The target was the cell envelope integrity inner membrane protein TolA.

Target sequence: MNRKVYLLAATLLIGCQGNDQQSQKQKQEFRVVNSWANDFINAVMGDFSDINEYAGRSCTIRVHQPKGSHKITGMRVVEGDTRLCIAATKAIQAASDKGVLPLTPGPVGEEFPLDINP

Starting nanobody, numbered sequentially along the chain: QVQLQESGGGLVQAGGSLRLSCAASGRVLLLDSIAWFRQTPGKEREFVAAIRLADDSTLYADSVKGRLTISRGNAKNTVSLQMNVLKPDDTAVYYCAAKPLGFSRRYRYWGQGTQVTVSS

Predicted complex (target, then binder):
Amino acid sequence: MNRKVYLLAATLLIGCQGNDQQSQKQKQEFRVVNSWANDFINAVMGDFSDINEYAGRSCTIRVHQPKGSHKITGMRVVEGDTRLCIAATKAIQAASDKGVLPLTPGPVGEEFPLDINP
Amino acid sequence: QVQLQESGGGLVQAGGSLRLSCAASGRVLLLDSIAWFRQTPGKEREFVAAIRLADDSTLYADSVKGRLTISRGNAKNTVSLQMNVLKPDDTAVYYCAAKPLGFSRRYRYWGQGTQVTVSS
């Protein structure tokens, strides 16, 4: 194989590597946020043992959690089933009061929706 | 809030191929997975395939294994469904759907759908 074919292959690798780097960065952000979400759920589930009684219902809560804090400073029910939303709000507040909520990662920011659809 | 837009549907002869694309916009980092569903008139929506955004792991309905492939698209926040060896039974409206991270077991966000028609 001559050196011109090698240069074409190197050019393709650089182009593919560029797309791979952006794809890997985005995938890493999904992994970080996914890991955080799982930790958040686990922390809240400590005070939400009856969540399965609300199967089929939904609730959306907007949460404000400052960077560097294990506690929230605001919650607002956006929409959903009243009983589920009350129970979810209480569970999230309890986890916050205990200081067991994970720190929010940079990509999430300080305000995020929490969708609850048991 | 997430918005989904499908593209790539159309008319194709049996044995042919199509590639569907789903573009997601909004708070997409708060999504767990993107999936394709399909629906024929008078029937419930049927799961086709899903891809998890954190690790690209995939899940397929038994009826489409080996013929349809879900993957990340080339453009940011896109997902593709490559459809090969198409059969008339694959005729349906195809919907892109997204499941949020967290306590959700449901696909909450839905596109408007794109028609796929496979002629014999």
């Amino acid at each position: 194989m001559n050196r011109k074919v090698y240069l074409l292959a190197a050019t393709l690798l650089i182009g593919c590597q560029g797309n791979d780097q952006q794809s890997q960065k985005q995938k890493q952000e999904f992994r970080v946020v996914n890991s955080w979400a799982n930790d958040f759920i686990n922390a809240v589930m400590g005070d939400f043992s009856d969540i399965n009684e609300y199967a089929g219902r939904s609730c959306t809560i907007r949460v404000h959690q400052p960077k560097g804090s294990h506690k929230i400073t605001g919650m607002r029910v956006v929409e959903g089933d009243t009983r589920l939303c009350i129970a979810a709000t209480k569970a999230i507040q309890a986890a916050s009061d205990k200081g067991v909520l994970p720190l929010t990662p940079g990509p999430v920011g300080e305000e995020f929706p929490l969708d609850i659809n048991p | 809030q997430v918005q989904l837009q499908e593209s790539g549907g159309g008319l194709v002869q049996a044995g042919g191929s199509l590639r569907l694309s789903c573009a997601a916009s909004g708070r997409v980092l708060l999504l767990d997975s993107i999936a394709w569903f399909r629906q024929t008139p008078g029937k419930e929506r049927e799961f086709v395939a899903a891809i998890r955004l954190a690790d690209d792991s995939t899940l397929y309905a038994d009826s489409v294994k080996g013929r349809l492939t879900i993957s990340r698209g080339n453009a940011k926040n896109t997902v593709s469904l490559q459809m090969n060896v198409l059969k008339p039974d694959d005729t349906a409206v195809y919907y892109c759907a997204a499941k949020p991270l967290g306590f959700s077991r449901r696909y909450r966000y839905w596109g408007q759908g794109t028609q796929v028609t496979v002629s014999s």

Nothing here was measured: every structure and every outcome came from computational prediction.

## Step 1: Leu101 to Asp

The first edit, leucine 101 to aspartate in the nanobody's CDR3, was strongly disfavored by the calculation relative to the starting design, which remained the reference. Leu101 had rested against Val33, Asn34 and Ala37 on a target helix, whereas the variant could not be placed on the target with confidence. A likely reason is that a carboxylate is costly to remove from water, and this largely nonpolar patch offered no positive charge in return.

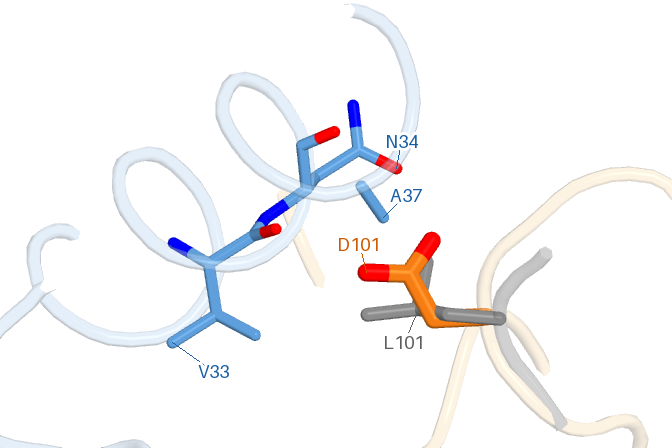
Leucine 101 (gray) to aspartate (orange), with the variant laid onto the earlier design's pose and target residues Val33, Asn34 and Ala37 in blue. The close-ups each come from a single predicted structure, whose polar contacts are dashed; the description keeps to bonds found in a majority of the models.

## Step 2: Arg108 to Lys

The calculation favored arginine 108 to lysine, also in CDR3, and this variant became the reference. Arginine had formed a hydrogen bond to target Thr60 and salt bridges with target Glu79 and Asp115. Lysine kept the bond to Thr60, along with the packing and salt bridge at Asp115, but gave up Glu79. A backbone hydrogen bond from binder Ala54 to target Arg31 also disappeared. A positive side chain still faced these acidic strands, but the contacts did not explain why lysine did better.

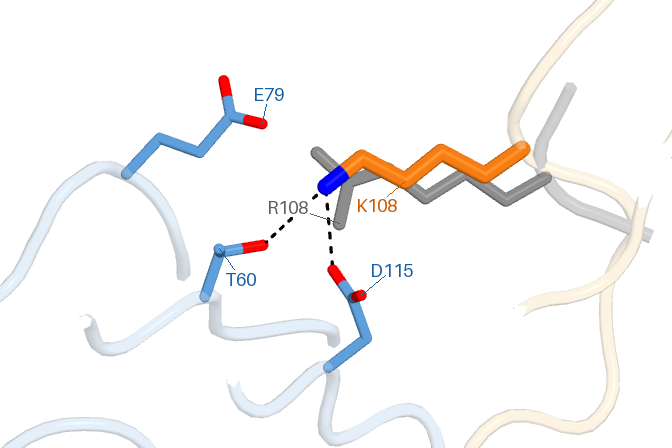
Arginine 108 to lysine, with target Thr60, Glu79 and Asp115.

## Step 3: Ala54 to Tyr

Changing alanine 54 to tyrosine in CDR2 was about neutral, so the reference stood. In that design, alanine touched only target Asn34. Tyrosine also lay against target Phe30 and Arg31 and restored the backbone hydrogen bond to Arg31. The cost of accommodating a large ring may have offset the added contact.

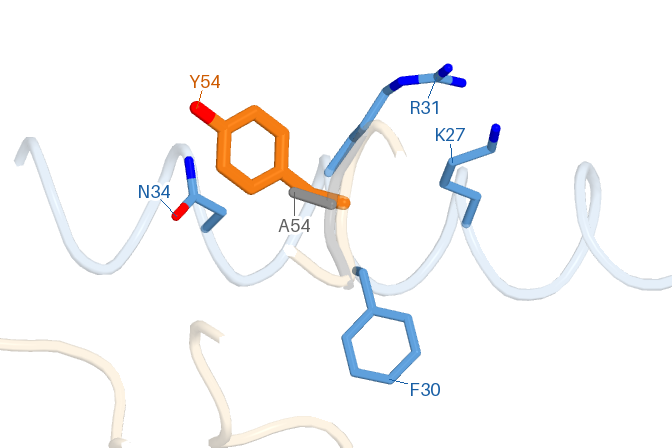
Alanine 54 to tyrosine, beside target Lys27, Phe30, Arg31 and Asn34.

## Step 4: Phe103 to Leu

Phenylalanine 103 to leucine, in CDR3, was neither favored nor disfavored and was not kept. The ring had covered a hydrophobic target surface made of Ile41, Val44, Met45, Ile51 and Ile116. Leucine lost Val44 and Ile51 but retained the rest, as well as the main-chain hydrogen bond with target Asn117. A smaller nonpolar side chain apparently covered enough of this patch.

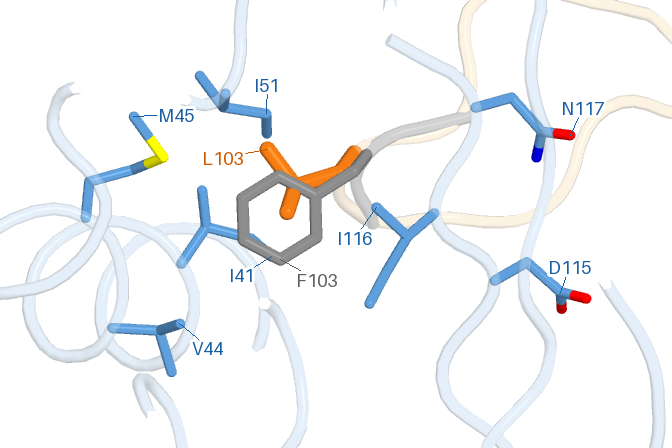
Phenylalanine 103 to leucine, with target residues including Ile41, Val44, Met45, Ile51 and Ile116.

## Step 5: Leu29 to Phe

In CDR1, leucine 29 to phenylalanine was heavily disfavored by the calculation. The leucine had sat against target Glu29, Phe30 and Pro107, and phenylalanine kept all of these while also reaching target Gln26. Nothing in the contacts accounted for so large a setback in this design, and the reference kept its leucine.

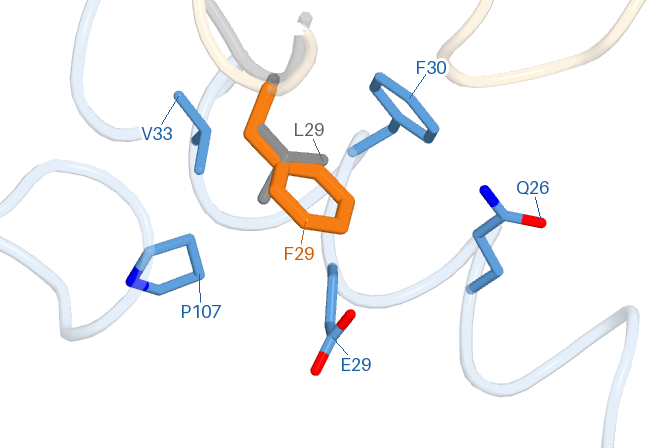
Leucine 29 to phenylalanine, among target Gln26, Glu29, Phe30, Val33 and Pro107.

## Step 6: Leu101 to Trp

The calculation disfavored leucine 101 to tryptophan. Where leucine had spanned target Val33, Asn34 and Ala37, tryptophan held on to Ala37 alone. The broad, rigid indole probably could not settle against the helix as leucine had. Together with the aspartate result, this suggested that the site needed both nonpolar character and a suitable size.

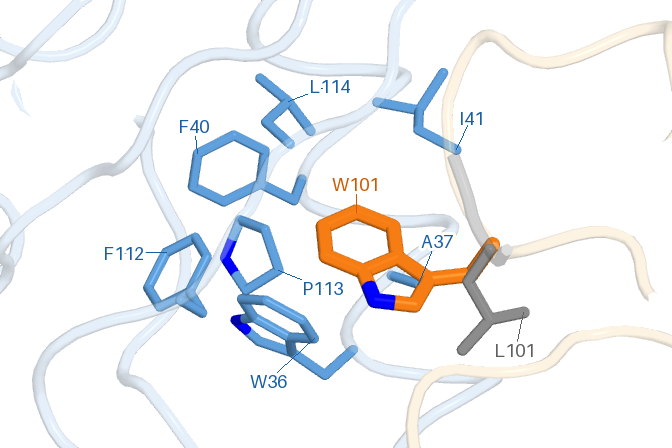
Leucine 101 to tryptophan, with target residues including Trp36, Ala37, Phe40 and Leu114.

## Step 7: Ser104 to Met

Serine 104 to methionine, in CDR3, was disfavored as well. The serine had made a hydrogen bond to Asn117 on a target strand, and methionine merely leaned against that residue. Binder Lys108 also lost its hydrogen bond to target Thr60. Nonpolar contact seemed a poor substitute for a small hydroxyl side chain able to pair with a polar neighbor.

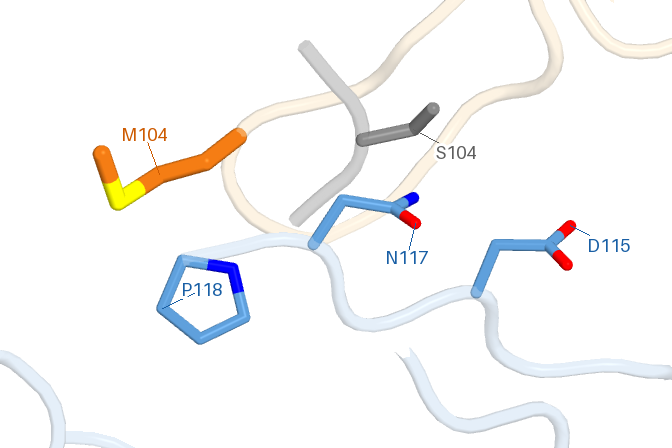
Serine 104 to methionine, near target Asp115, Asn117 and Pro118.

## Step 8: Leu30 to Asn

The CDR1 edit leucine 30 to asparagine was disfavored by a wide margin. Leucine had lain against target Val108 and Pro113, but asparagine touched only Pro113, and binder Arg27 lost its hydrogen bond to the Val108 backbone. New packing between binder Ser104 and target Asn117 did not compensate. A polar amide was presumably ill suited to the valine and proline surface, and the leucine may also have helped hold its loop in position.

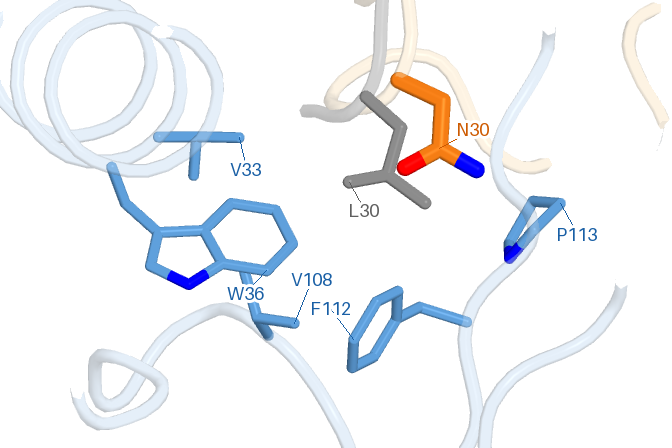
Leucine 30 to asparagine, with target Val33, Trp36, Val108, Phe112 and Pro113.

## Step 9: Pro100 to Tyr

Proline 100 to tyrosine, in CDR3, was disfavored by the calculation. Proline had contacted target Asp115, and tyrosine added target Pro113. Elsewhere, binder Arg106 gained a hydrogen bond to the backbone of target Pro118, while binder Lys108 gained a salt bridge with target Glu79 but stopped packing against Asp115. These mostly added contacts did not explain the outcome. One possibility is that proline's restricted backbone had helped shape the loop.

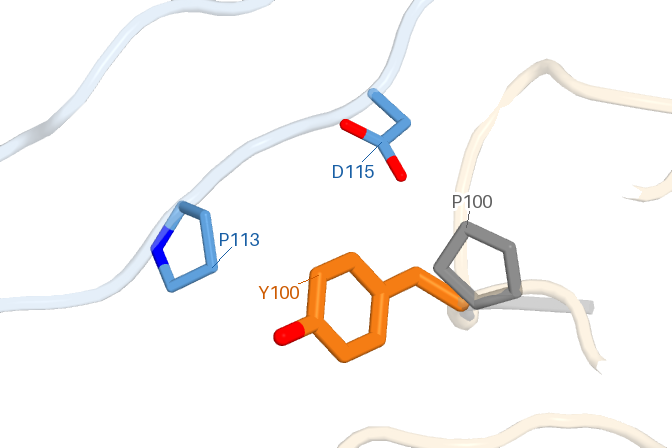
Proline 100 to tyrosine, beside target Pro113 and Asp115.

## Step 10: Arg105 to Phe

The calculation also disfavored arginine 105 to phenylalanine in CDR3. Both side chains rested on Pro118, the last residue of the target chain, and the variant added a main-chain hydrogen bond with target Asn117. No lost contact accounted for the result, although a large hydrophobic ring may have been a poor match for the surroundings of the chain end.

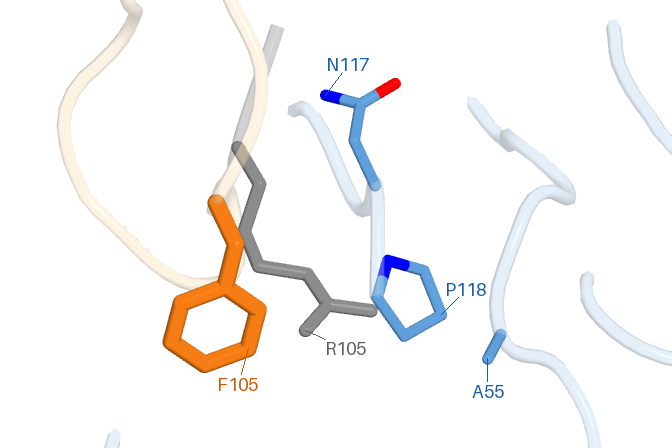
Arginine 105 to phenylalanine, with target Ala55, Asn117 and Pro118.

## Step 11: Arg105 to Ser

At the same position, arginine 105 to serine made little difference and was not carried forward. Serine gave up the contact with target Pro118 and instead formed a hydrogen bond to the backbone of target Asn117. Neither arginine's length nor its charge therefore appeared essential. What arginine and serine shared, and phenylalanine lacked, was polarity.

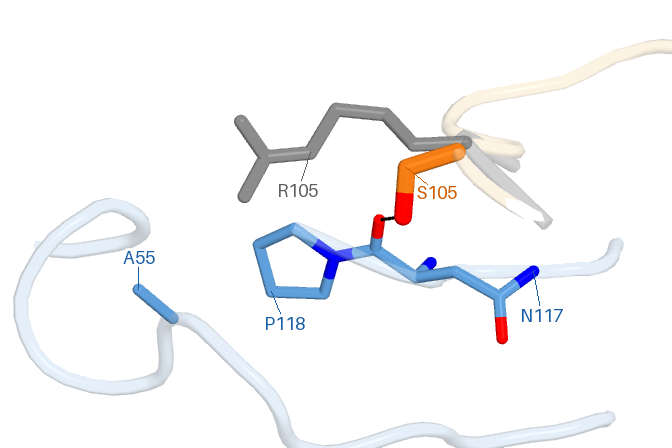
Arginine 105 to serine, with target Ala55, Asn117 and Pro118.

## Step 12: Leu53 to Ile

Leucine 53 to isoleucine, in CDR2, was disfavored by the calculation. Each isomer packed against target Phe30, so the contacts did not distinguish them. Isoleucine branches closer to the backbone, which may have altered its fit against the ring or the conformation preferred by the loop.

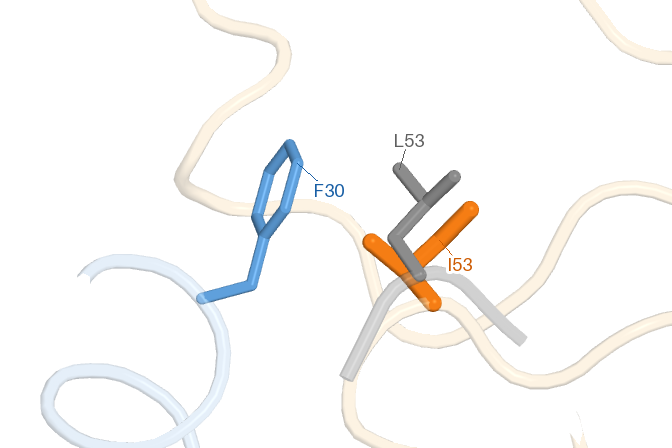
Leucine 53 to isoleucine, next to target Phe30.

## Step 13: Gly102 to Leu

Glycine 102 to leucine, in CDR3, was favored by the calculation and joined Lys108 in a new reference. Glycine had only grazed target Ile41. Leucine reached Trp36, Ala37, Phe40 and Ile41 on the target helix and Leu114 on a target strand. Its binder neighbors gained contacts too: Phe103 with target Phe40, Ser104 with target Asn117, and Arg106 through a hydrogen bond to the backbone of target Pro118. The new side chain most likely filled a hydrophobic space between helix and strand that glycine had left empty.

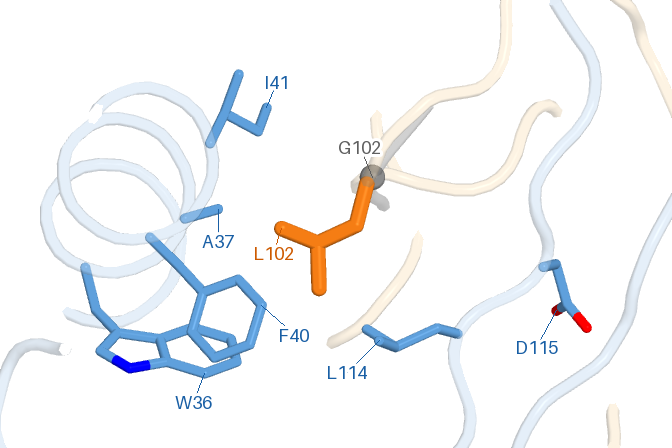
Glycine 102 to leucine, among target Trp36, Ala37, Phe40, Ile41, Leu114 and Asp115.

## Step 14: Arg27 to Met

The calculation was essentially indifferent to arginine 27 to methionine in CDR1, and arginine stayed. It had donated hydrogen bonds to the backbone of target Val108 and Glu111, but it also sat near the like charge of target Arg62. Methionine lay against target Phe112 and Pro113 instead. New packing and relief from repulsion may have roughly balanced the lost hydrogen bonds.

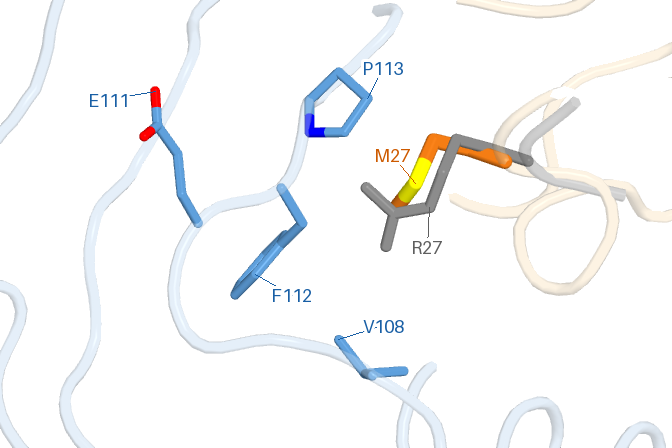
Arginine 27 to methionine, with target Val108, Glu111, Phe112 and Pro113.

## Step 15: Lys99 to Arg

Lysine 99 to arginine, in CDR3, came out about level with the reference and was not adopted. Neither residue made a persistent contact with the target, and the edit preserved the positive charge, so there was probably little for the interface to respond to.

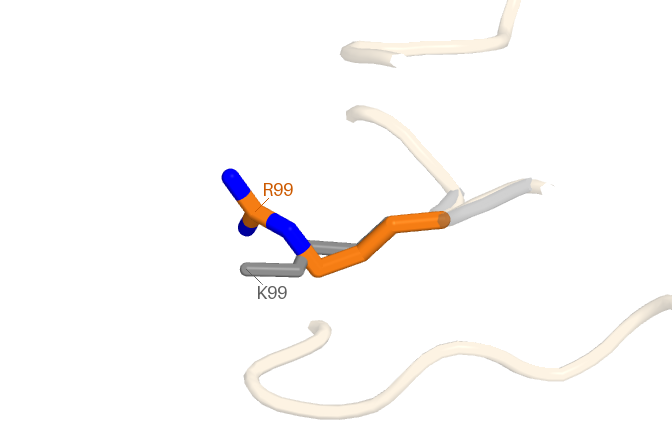
Lysine 99 to arginine, with no target residue close enough to be drawn.

## Step 16: Ala54 to Val

The calculation favored alanine 54 to valine, which entered the reference alongside Leu102 and Lys108. Alanine had touched only target Asn34, while valine also met target Phe30 and Arg31, although binder Val28 lost its contact with that phenylalanine. Tyrosine had reached the same residues in step 3 without benefit, so a compact nonpolar group may have fitted this helix face better. The comparison was imperfect, however, because the two edits were made on different references.

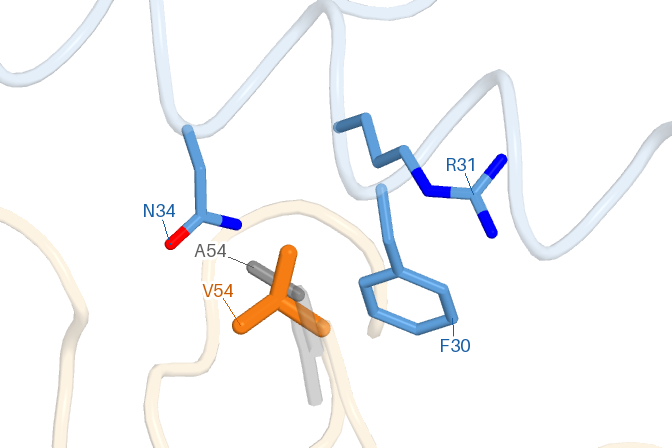
Alanine 54 to valine, beside target Phe30, Arg31 and Asn34.

## Step 17: Leu29 to Phe

Made again on the updated reference, leucine 29 to phenylalanine was roughly neutral and was not kept. Leucine now contacted target Glu29 and Phe30, and phenylalanine added target Gln26 and Pro107. Binder Arg27 gained packing against target Phe112 and Pro113, and binder Asp56 gained a salt bridge with target Lys27.

The ring had the same partners as in step 5, where it had been heavily disfavored. Leu102 and Val54 had both arrived since, so neither could be credited alone with the difference. The effect of an edit evidently depended on the design that received it.

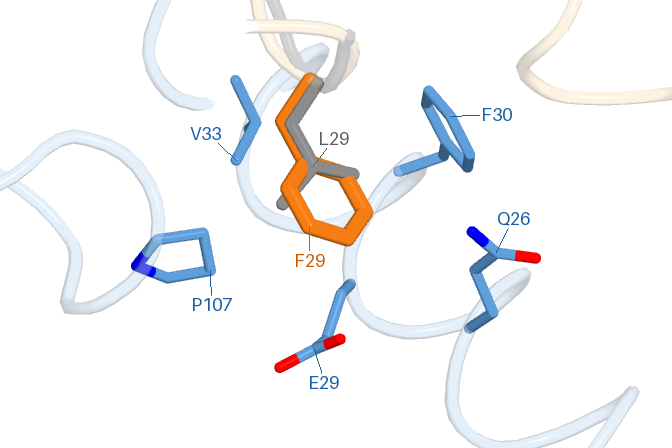
Leucine 29 to phenylalanine, with target Gln26, Glu29, Phe30, Val33 and Pro107.

## The resulting design

The best design was the reference established in step 16, which carried arginine 108 to lysine, glycine 102 to leucine and alanine 54 to valine. The calculation strongly favored it over the starting nanobody, and its interface was predicted with confidence.

Final sequence: QVQLQESGGGLVQAGGSLRLSCAASGRVLLLDSIAWFRQTPGKEREFVAAIRLVDDSTLYADSVKGRLTISRGNAKNTVSLQMNVLKPDDTAVYYCAAKPLLFSRRYKYWGQGTQVTVSS

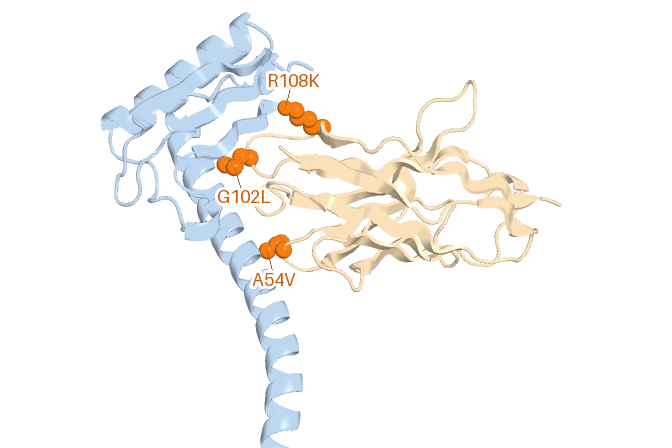
The whole final complex, with the target in pale blue, the binder in pale orange and the side chains that differ from the start as orange spheres.

## What this target wanted

The predictions favored a hydrophobic center in CDR3, laid against the target surface from Val33 to Met45 and the strand bearing Leu114 and Ile116. Leucine suited binder positions 101 and 102, and either phenylalanine or leucine served at 103. Beside this center they favored polar partners for the target strands: binder Ser104 for target Asn117, and binder Lys108 for target Thr60 and Asp115. Proline was preferred to tyrosine at binder position 100, while 105 accepted either a long or a short polar residue.

In the other loops, the predictions favored aliphatic side chains of modest size, with binder Leu30 against target Pro113 and binder Leu29, Leu53 and Val54 around target Phe30. Binder positions 27 and 99 tolerated the edits tried there.

The binder edits that the predictions most strongly advised against were aspartate at 101 and asparagine at 30, each of which put a polar group on a largely nonpolar surface. Methionine at 104 and isoleucine at 53 were also disfavored. New aromatic rings never helped: they were disfavored at 100, 101 and 105, neutral at 54, and at best neutral at 29. Added bulk was favored only where glycine or alanine gave way to an aliphatic side chain that reached more of the target.